The binder covers a surface made mostly of β-strands on a DUF4352 domain-containing protein from Eubacteriales, where aromatic and aliphatic side chains lie among charged ones. The binder is a nanobody of 126 residues, with three variable loops, CDR1, CDR2 and CDR3.

Target sequence: MLEKVGFELGEKKYVCISVRSTNGKPFDVTSAKYVLRNGEQEENLGTCEIMQKSDTETLLSALIQPMIKGGSYTLEFTYEIPPEILKHEVRIYVS

Starting nanobody: QVQLVESGGGLVQAGGSLRLSCAASGNIFSIFSGGWYRQTPGSQRELVATINMFSRLGAGNTNYVDSVKGRFTISGDNAKNTVYLQMSSLKPEDTAVYYCNLGAFANTSLDSDDYWGQGTQVTVSS

A model of the two together, with the target as the first chain:
């Protein structure tokens, strides 16, 4: 199931994902970045804000402001929990 | 569903101290920013202090209005979804209703929103 977040055109707000340990062991996200795409076009990219809620849960947040109404937006997070490089995608729609 | 509970206000003599607390309850997943504002009758709500709690290693960035620098300290506890305002060396002109504001993610939402408290009275007598 793909996650979806709605924006009004020109709205600027954070979108987050929660990274959780499935085995109860502590982990550390050493880097995180995001790309906001409309179709194949990269509209915005940057480094995520990283906020550790607990030893087993970390939030990755991207501040975005999609500028095209009705676009085919995706927000892709890429983050590292060494040795793994992980990705997560959120659908964005703009009304 | 989301409620902000402000506490710690009251009556205090000039030179005294108060600590305000603002705790988010209900369906809050995480807070990432906080602020305190104050208002007297007939005036606009004035920014007092803000804190940005996005951090890999701890405390976030703070800002203060000039009139409270060195006397007030804002802090946050993300584990408790709570923001504090430590007020020292209070003056009669600090008398106002103090409102907290939190930027947060609700449990059921990936996007952020902005929440306000109902206000707590601080009265500084001379």

Residues are numbered sequentially along each chain, not by an antibody scheme, and every mutation is in the nanobody. All structures here are predicted, and each mutation's effect is inferred from how the modelled interface scores, not from measurement. Each candidate is made from the best design so far and compared with it.

Q: What do Phe54Trp in CDR2 and Asp111Tyr in CDR3 do to the starting design?

A: The candidate scores below it, and its placement on the target is uncertain. Phe54 originally rests against the target's Tyr14, Glu49 and Ser61, while Asp111 forms a salt bridge with the target's Lys13. Tryptophan may fit less well, and tyrosine gives up the charge; either could be responsible.

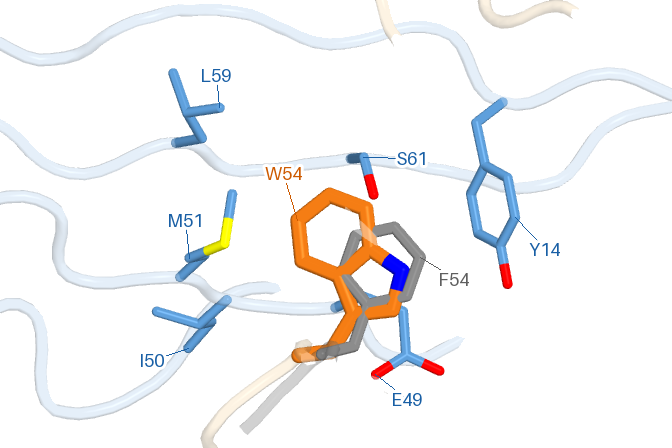
Phe54Trp near the target's Tyr14, Glu49 and Ser61, with the old side chain gray, the new one orange and target residues blue. The close-ups each come from a single predicted structure, whose polar contacts are dashed; some don't hold up in repeat predictions, and the text doesn't count them.

Q: How do Ser30Asp and Ile31Leu, both in CDR1, fare?

A: Predicted binding is much weaker, with no reliable pose. Ser30 lies against the target's Lys53, and Ile31 only grazes its Met51. An acid beside a lysine looks attractive, so these contacts leave the loss unexplained.

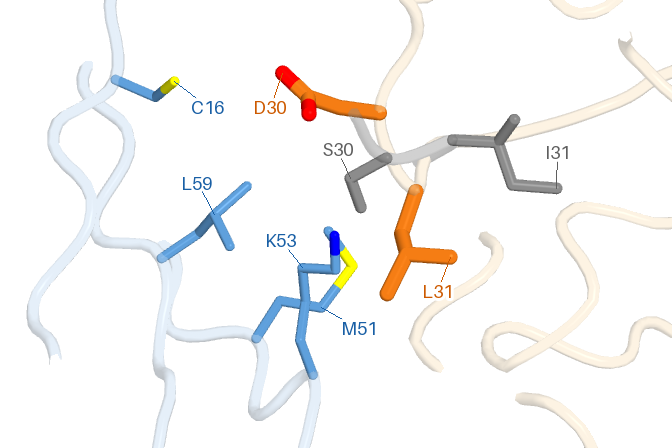
Ser30Asp and Ile31Leu, overlaid on the earlier pose, near the target's Met51 and Lys53.

Q: What about Phe54Leu, Arg56Lys and Phe105Tyr?

A: They are predicted to destabilize the complex greatly, and the model cannot place the binder confidently. Phe54 and CDR3's Phe105 both touch the target's Tyr14, with Phe105 also against its Cys16; Arg56 merely brushes its Ile50. Removing one ring and adding a hydroxyl to the other may spoil this hydrophobic cluster.

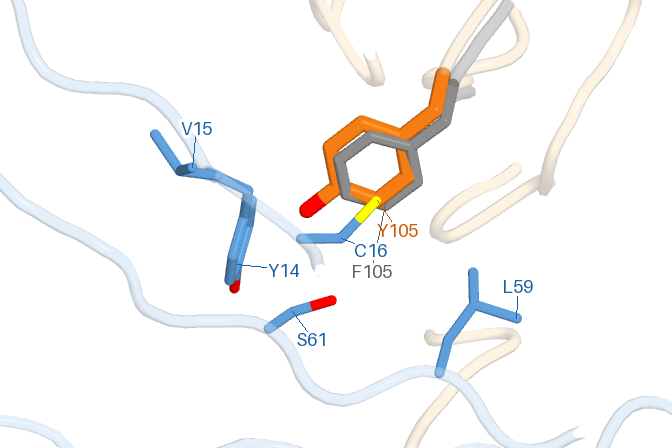
Phe105Tyr, overlaid on the earlier pose, near the target's Tyr14 and Cys16.

Q: How does Ile31Val with Ser112Tyr compare?

A: It scores far below the start and has no dependable pose. Ile31 hardly engages the target, but Ser112 in CDR3 lies against the target's Tyr14 and hydrogen-bonds to its backbone. A large ring may disturb that close pairing.

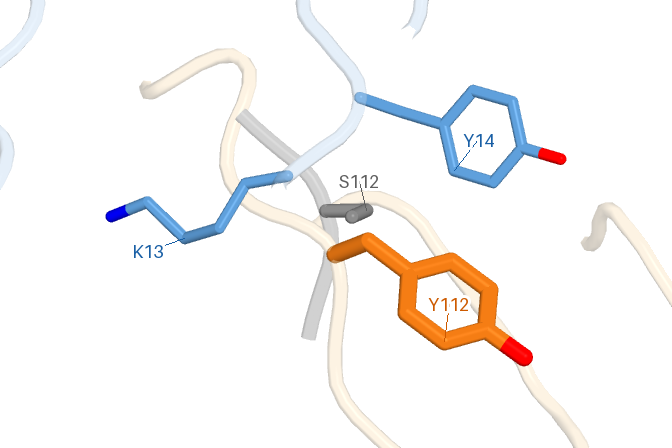
Ser112Tyr beside the target's Lys13 and Tyr14.

Q: What follows from Phe29Tyr, Ser55Thr and Ala104Val, one in each loop?

A: This candidate is predicted to bind more tightly and becomes the best design so far. Like phenylalanine, Tyr29 touches the target's Leu59 and makes a backbone hydrogen bond to its Lys53, but it adds hydrogen bonds to the target's Ser18 and Glu57. Thr55 pairs backbone to backbone with the target's Ile50 and Gln52, where serine made only glancing contact. Val104 has no lasting contact. The new hydrogen bonds plausibly explain the gain, though no mutation is isolated.

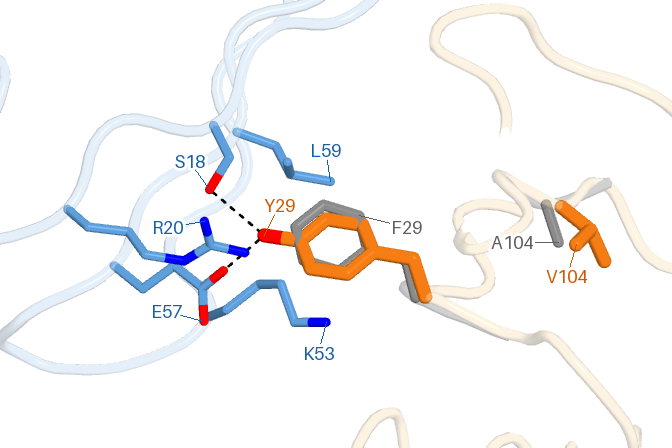
Phe29Tyr and Ala104Val, with the target's Ser18, Lys53, Glu57 and Leu59.

Q: What happens with Phe32Ser and Thr55Ser?

A: The candidate scores far below the best design so far, without a trustworthy pose. Serine cannot replace Phe32's ring against the target's Tyr14 and Met51. Threonine's branched side chain may also have steadied the CDR2 backbone for pairing with the target.

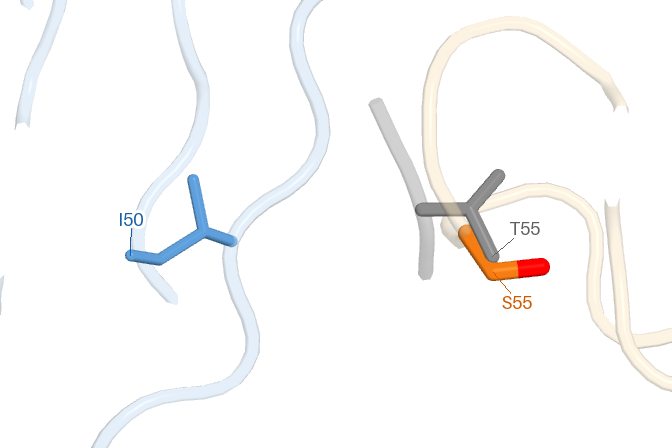
Thr55Ser, overlaid on the earlier pose, beside the target's Ile50.

Q: How do Ser30Val and Ala106Leu affect the complex?

A: They are predicted to stabilize it, and both are carried forward. Where Ser30 touched the target's Lys53, Val30 sits against its Met51, a suitable partner for a small hydrophobic side chain. Position 106 has no persistent contact before or after, though an indirect contribution is possible.

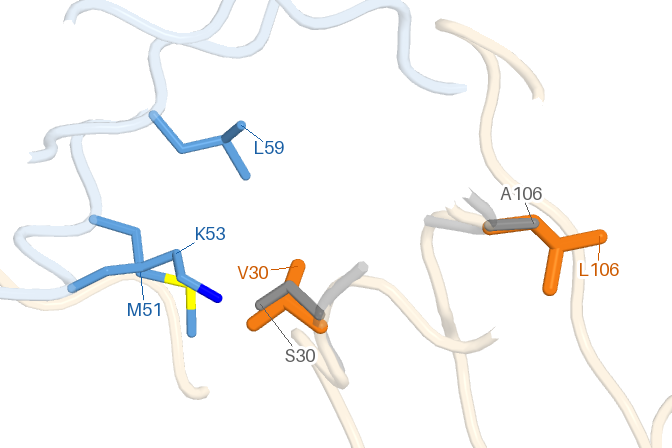
Ser30Val and Ala106Leu, with the target's Met51, Lys53 and Leu59.

Q: What is the effect of Phe32Trp with Ser112Glu?

A: Much weaker binding is predicted, and the pose becomes uncertain. Both original residues touch the target's Tyr14. Tryptophan may not fit as phenylalanine does, and a long, charged glutamate may upset the backbone pairing at 112.

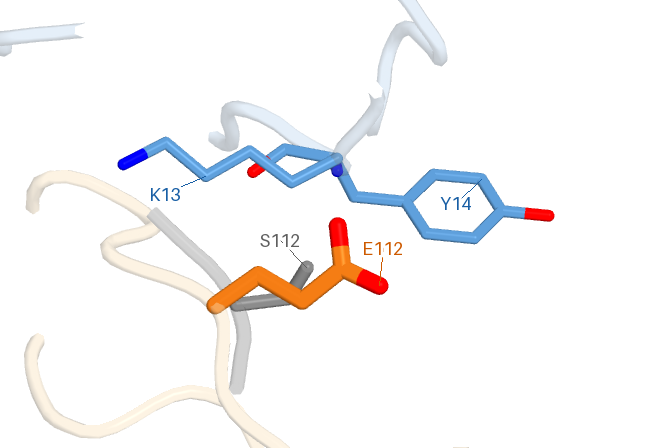
Ser112Glu, overlaid on the earlier pose, beside the target's Lys13 and Tyr14.

Q: How does Leu57Thr in CDR2 fare with Phe105Tyr?

A: The pair scores far below the best design so far and yields no convincing pose. Leu57 only skims the target's Gln52, whereas Phe105 now nestles against its Tyr14, Cys16 and Leu59. Tyrosine at 105 has appeared in two large losses, suggesting that a hydroxyl is unwelcome in these mostly nonpolar surroundings.

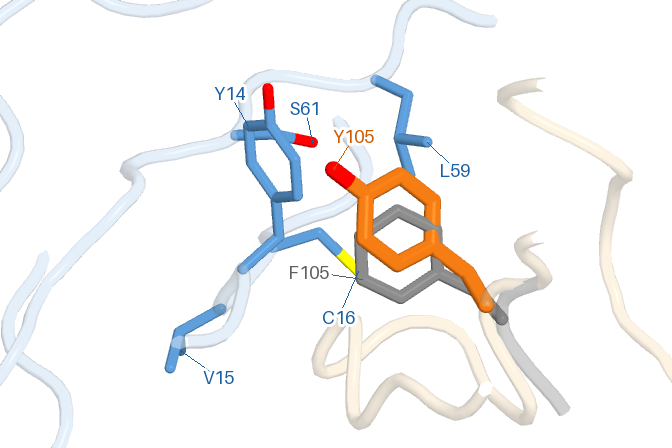
Phe105Tyr, overlaid on the earlier pose, near the target's Tyr14, Cys16 and Leu59.

Q: And Phe54Arg with Ser112Tyr?

A: The complex is predicted to be strongly destabilized, with no reliable placement. Arginine could in principle pair with the target's Glu49, but it removes a ring from the target's Tyr14, while tyrosine may again disturb the backbone pairing at 112.

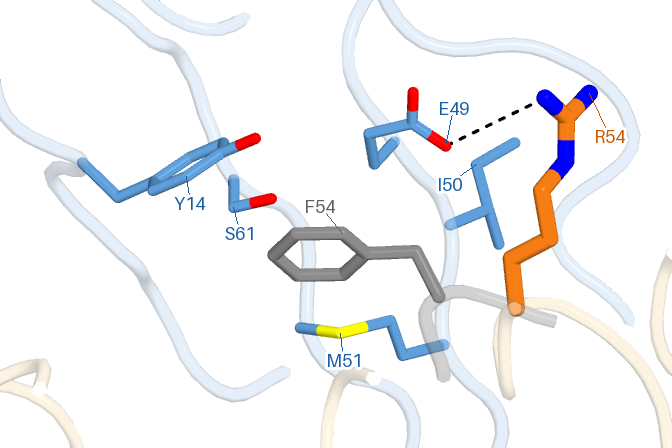
Phe54Arg near the target's Tyr14, Glu49 and Ser61.

Q: What do Leu57Tyr and Leu110Ile do?

A: This candidate is predicted to bind far more weakly, and its pose is unresolved. Leu57 is peripheral, but CDR3's Leu110 fits against the target's Glu3, Val5 and Val90 and pairs with the backbone of its Cys16. Isoleucine branches nearer the backbone and may fit poorly, although Tyr57 could also be responsible.

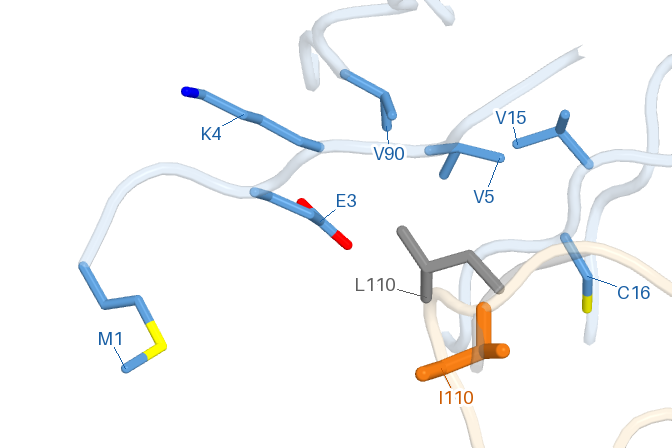
Leu110Ile among the target's Glu3, Val5, Cys16 and Val90.

Q: How do Thr108Gly and Asp114Glu, both in CDR3, compare?

A: They score above the best design so far and are kept. Neither position holds a steady contact with the target before or after, so contacts do not explain the gain. Glycine might let the loop bend more easily.

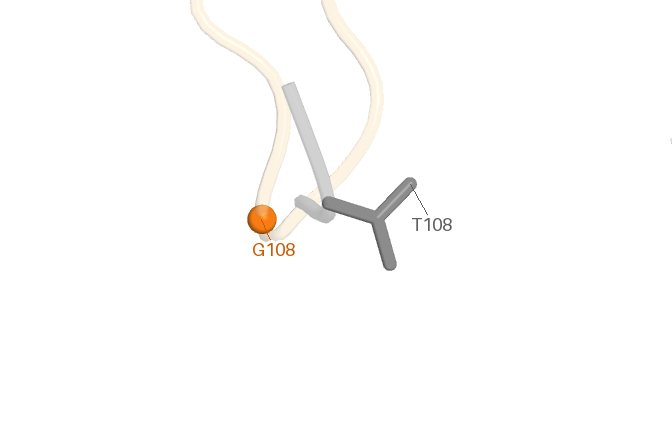
Thr108Gly, with no target residue close enough to be drawn.

Q: What comes of Phe54Arg, Asp111Ala and Ser112Gly?

A: Predicted binding weakens. Arg54 forms a salt bridge with the target's Glu49 and a hydrogen bond to its Tyr14, but Ala111 loses the salt bridge to its Lys13. Gly112 keeps the backbone pairing with Tyr14 while shedding serine's other contacts. Tyr29 and Thr55 also lose backbone hydrogen bonds, and the new charge pair apparently cannot compensate.

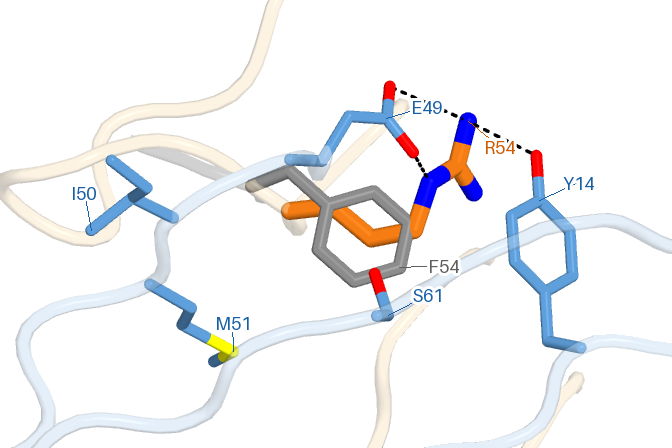
Phe54Arg with the target's Tyr14, Glu49 and Met51.

Q: What if Tyr29Phe, Val30Ser and Thr55Ser restore those starting residues?

A: The candidate scores far below the best design so far. Phe29 retains its packing but loses the hydrogen bonds to the target's Ser18 and Glu57. Ser30 scarcely reaches the target's Met51, and Ser55 no longer pairs with the backbone of its Gln52. This supports the value of the three replaced residues as a group.

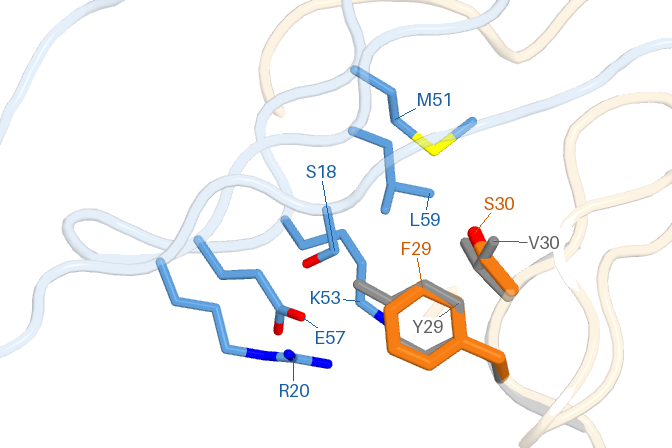
Tyr29Phe and Val30Ser near the target's Ser18, Met51 and Glu57.

Q: How does Phe54Asp with Arg56Lys fare?

A: It is predicted to destabilize the complex severely. Asp54 leaves the target's Tyr14 and puts a negative charge near its Glu49. Arg56 by now forms a salt bridge with the target's Asp28; lysine preserves this but loses a hydrogen bond to the backbone of the target's Val29. The lost ring and the repulsion are likely causes.

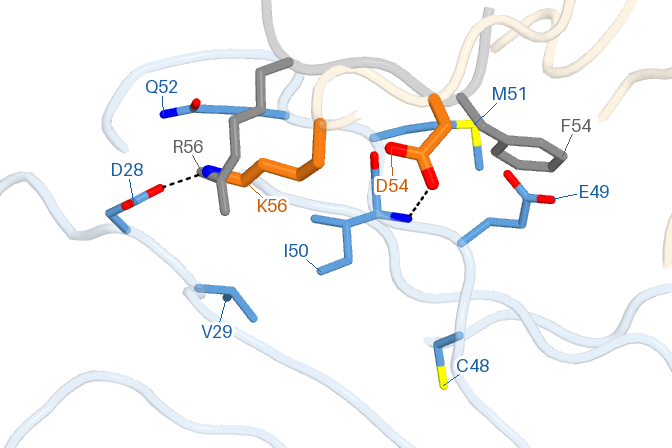
Phe54Asp and Arg56Lys, with the target's Asp28, Val29 and Glu49.

Q: What about Phe54Ala and Asp111Gln?

A: The prediction is for much weaker binding. Ala54 touches the target's Glu49 and Met51 but no longer its Tyr14 or Ser61. Gln111 gains a hydrogen bond to the backbone of the target's Gly6 but gives up the salt bridge with its Lys13. Contacts gained elsewhere seem not to offset the missing ring and charge.

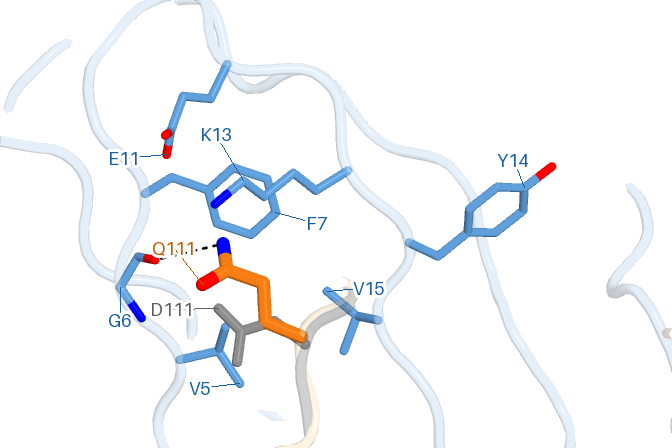
Asp111Gln near the target's Val5, Gly6 and Lys13.

Q: How do Ile31Arg, Phe32Leu and Arg56Pro compare?

A: They score far below the best design so far, leaving the pose in doubt. Arginine brings charge to a position bordering the target's Met51, and leucine removes a ring from its Tyr14. Proline cannot form a salt bridge with the target's Asp28 and restricts the CDR2 backbone. Any of these could contribute.

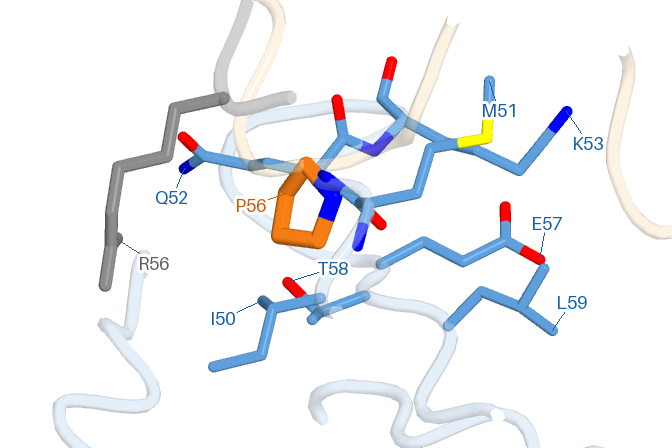
Arg56Pro, overlaid on the earlier pose, near the target's Ile50, Met51 and Gln52.

Q: What do Tyr29Leu, Leu57Asn and Asp111Arg do?

A: The candidate is predicted to bind more weakly. Leu29 still touches the target's Lys53 and Leu59 but loses tyrosine's hydrogen bonds, and Asn57 lets go of the target's Gln52. Arg111 reaches the target's Phe7 and the backbone of its Gly6, yet replaces attraction to its Lys13 with probable repulsion.

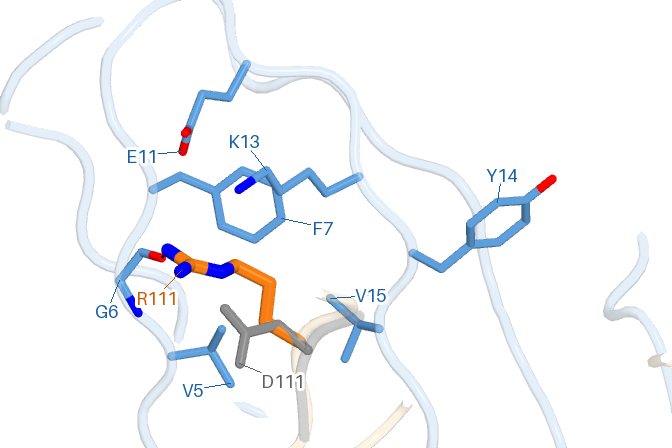
Asp111Arg near the target's Gly6, Phe7 and Lys13.

Q: What is the outcome of Leu57Gln with Ser112His?

A: Predicted binding is far weaker. Gln57 loses leucine's contact with the target's Gln52. His112 still hydrogen-bonds to the backbone of the target's Tyr14, but the backbone-to-backbone pairing is gone. Phe54 also leaves Tyr14, and Tyr29 and Thr55 lose backbone hydrogen bonds, suggesting a shift across the interface.

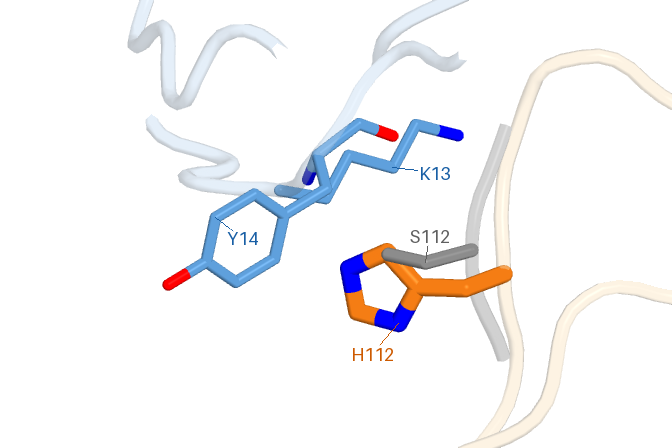
Ser112His beside the target's Lys13 and Tyr14.

The best design overall carries Phe29Tyr, Ser30Val, Ser55Thr, Ala104Val, Ala106Leu, Thr108Gly and Asp114Glu. It scores far above the start, and its interface is predicted with confidence.

Final nanobody: QVQLVESGGGLVQAGGSLRLSCAASGNIYVIFSGGWYRQTPGSQRELVATINMFTRLGAGNTNYVDSVKGRFTISGDNAKNTVYLQMSSLKPEDTAVYYCNLGVFLNGSLDSDEYWGQGTQVTVSS

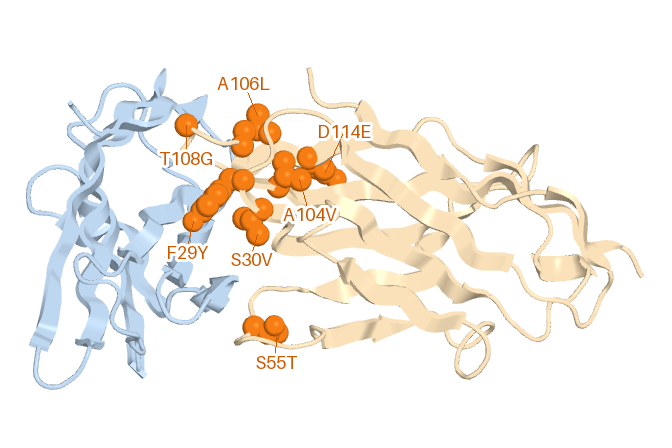
The final complex, with the target pale blue, the binder pale orange and side chains that differ from the start as orange spheres.

Mutations always came in groups, so preferences at single positions are inferences. The predictions favor phenylalanines at binder positions 32, 54 and 105, gathered around the target's Tyr14. In CDR3, they favor Leu110 and the small, polar Ser112, pairing with the backbone of the target's Cys16 and Tyr14, with an acidic Asp111 between them facing its Lys13.

In CDR1, the predictions favor Tyr29, whose hydroxyl can reach the target's Ser18 and Glu57, and a small hydrophobic Val30 against its Met51. In CDR2, they favor Thr55 and Leu57 at the target's Gln52, and a basic Arg56 facing its Asp28. Val104, Leu106, Gly108 and Glu114 accompany gains without steady target contact.

The changes to avoid, by these predictions, are replacing the three phenylalanines, even with other aromatics, enlarging or removing the side chain at 112, neutralizing or reversing the charge at 111, and placing an acid beside the target's Glu49.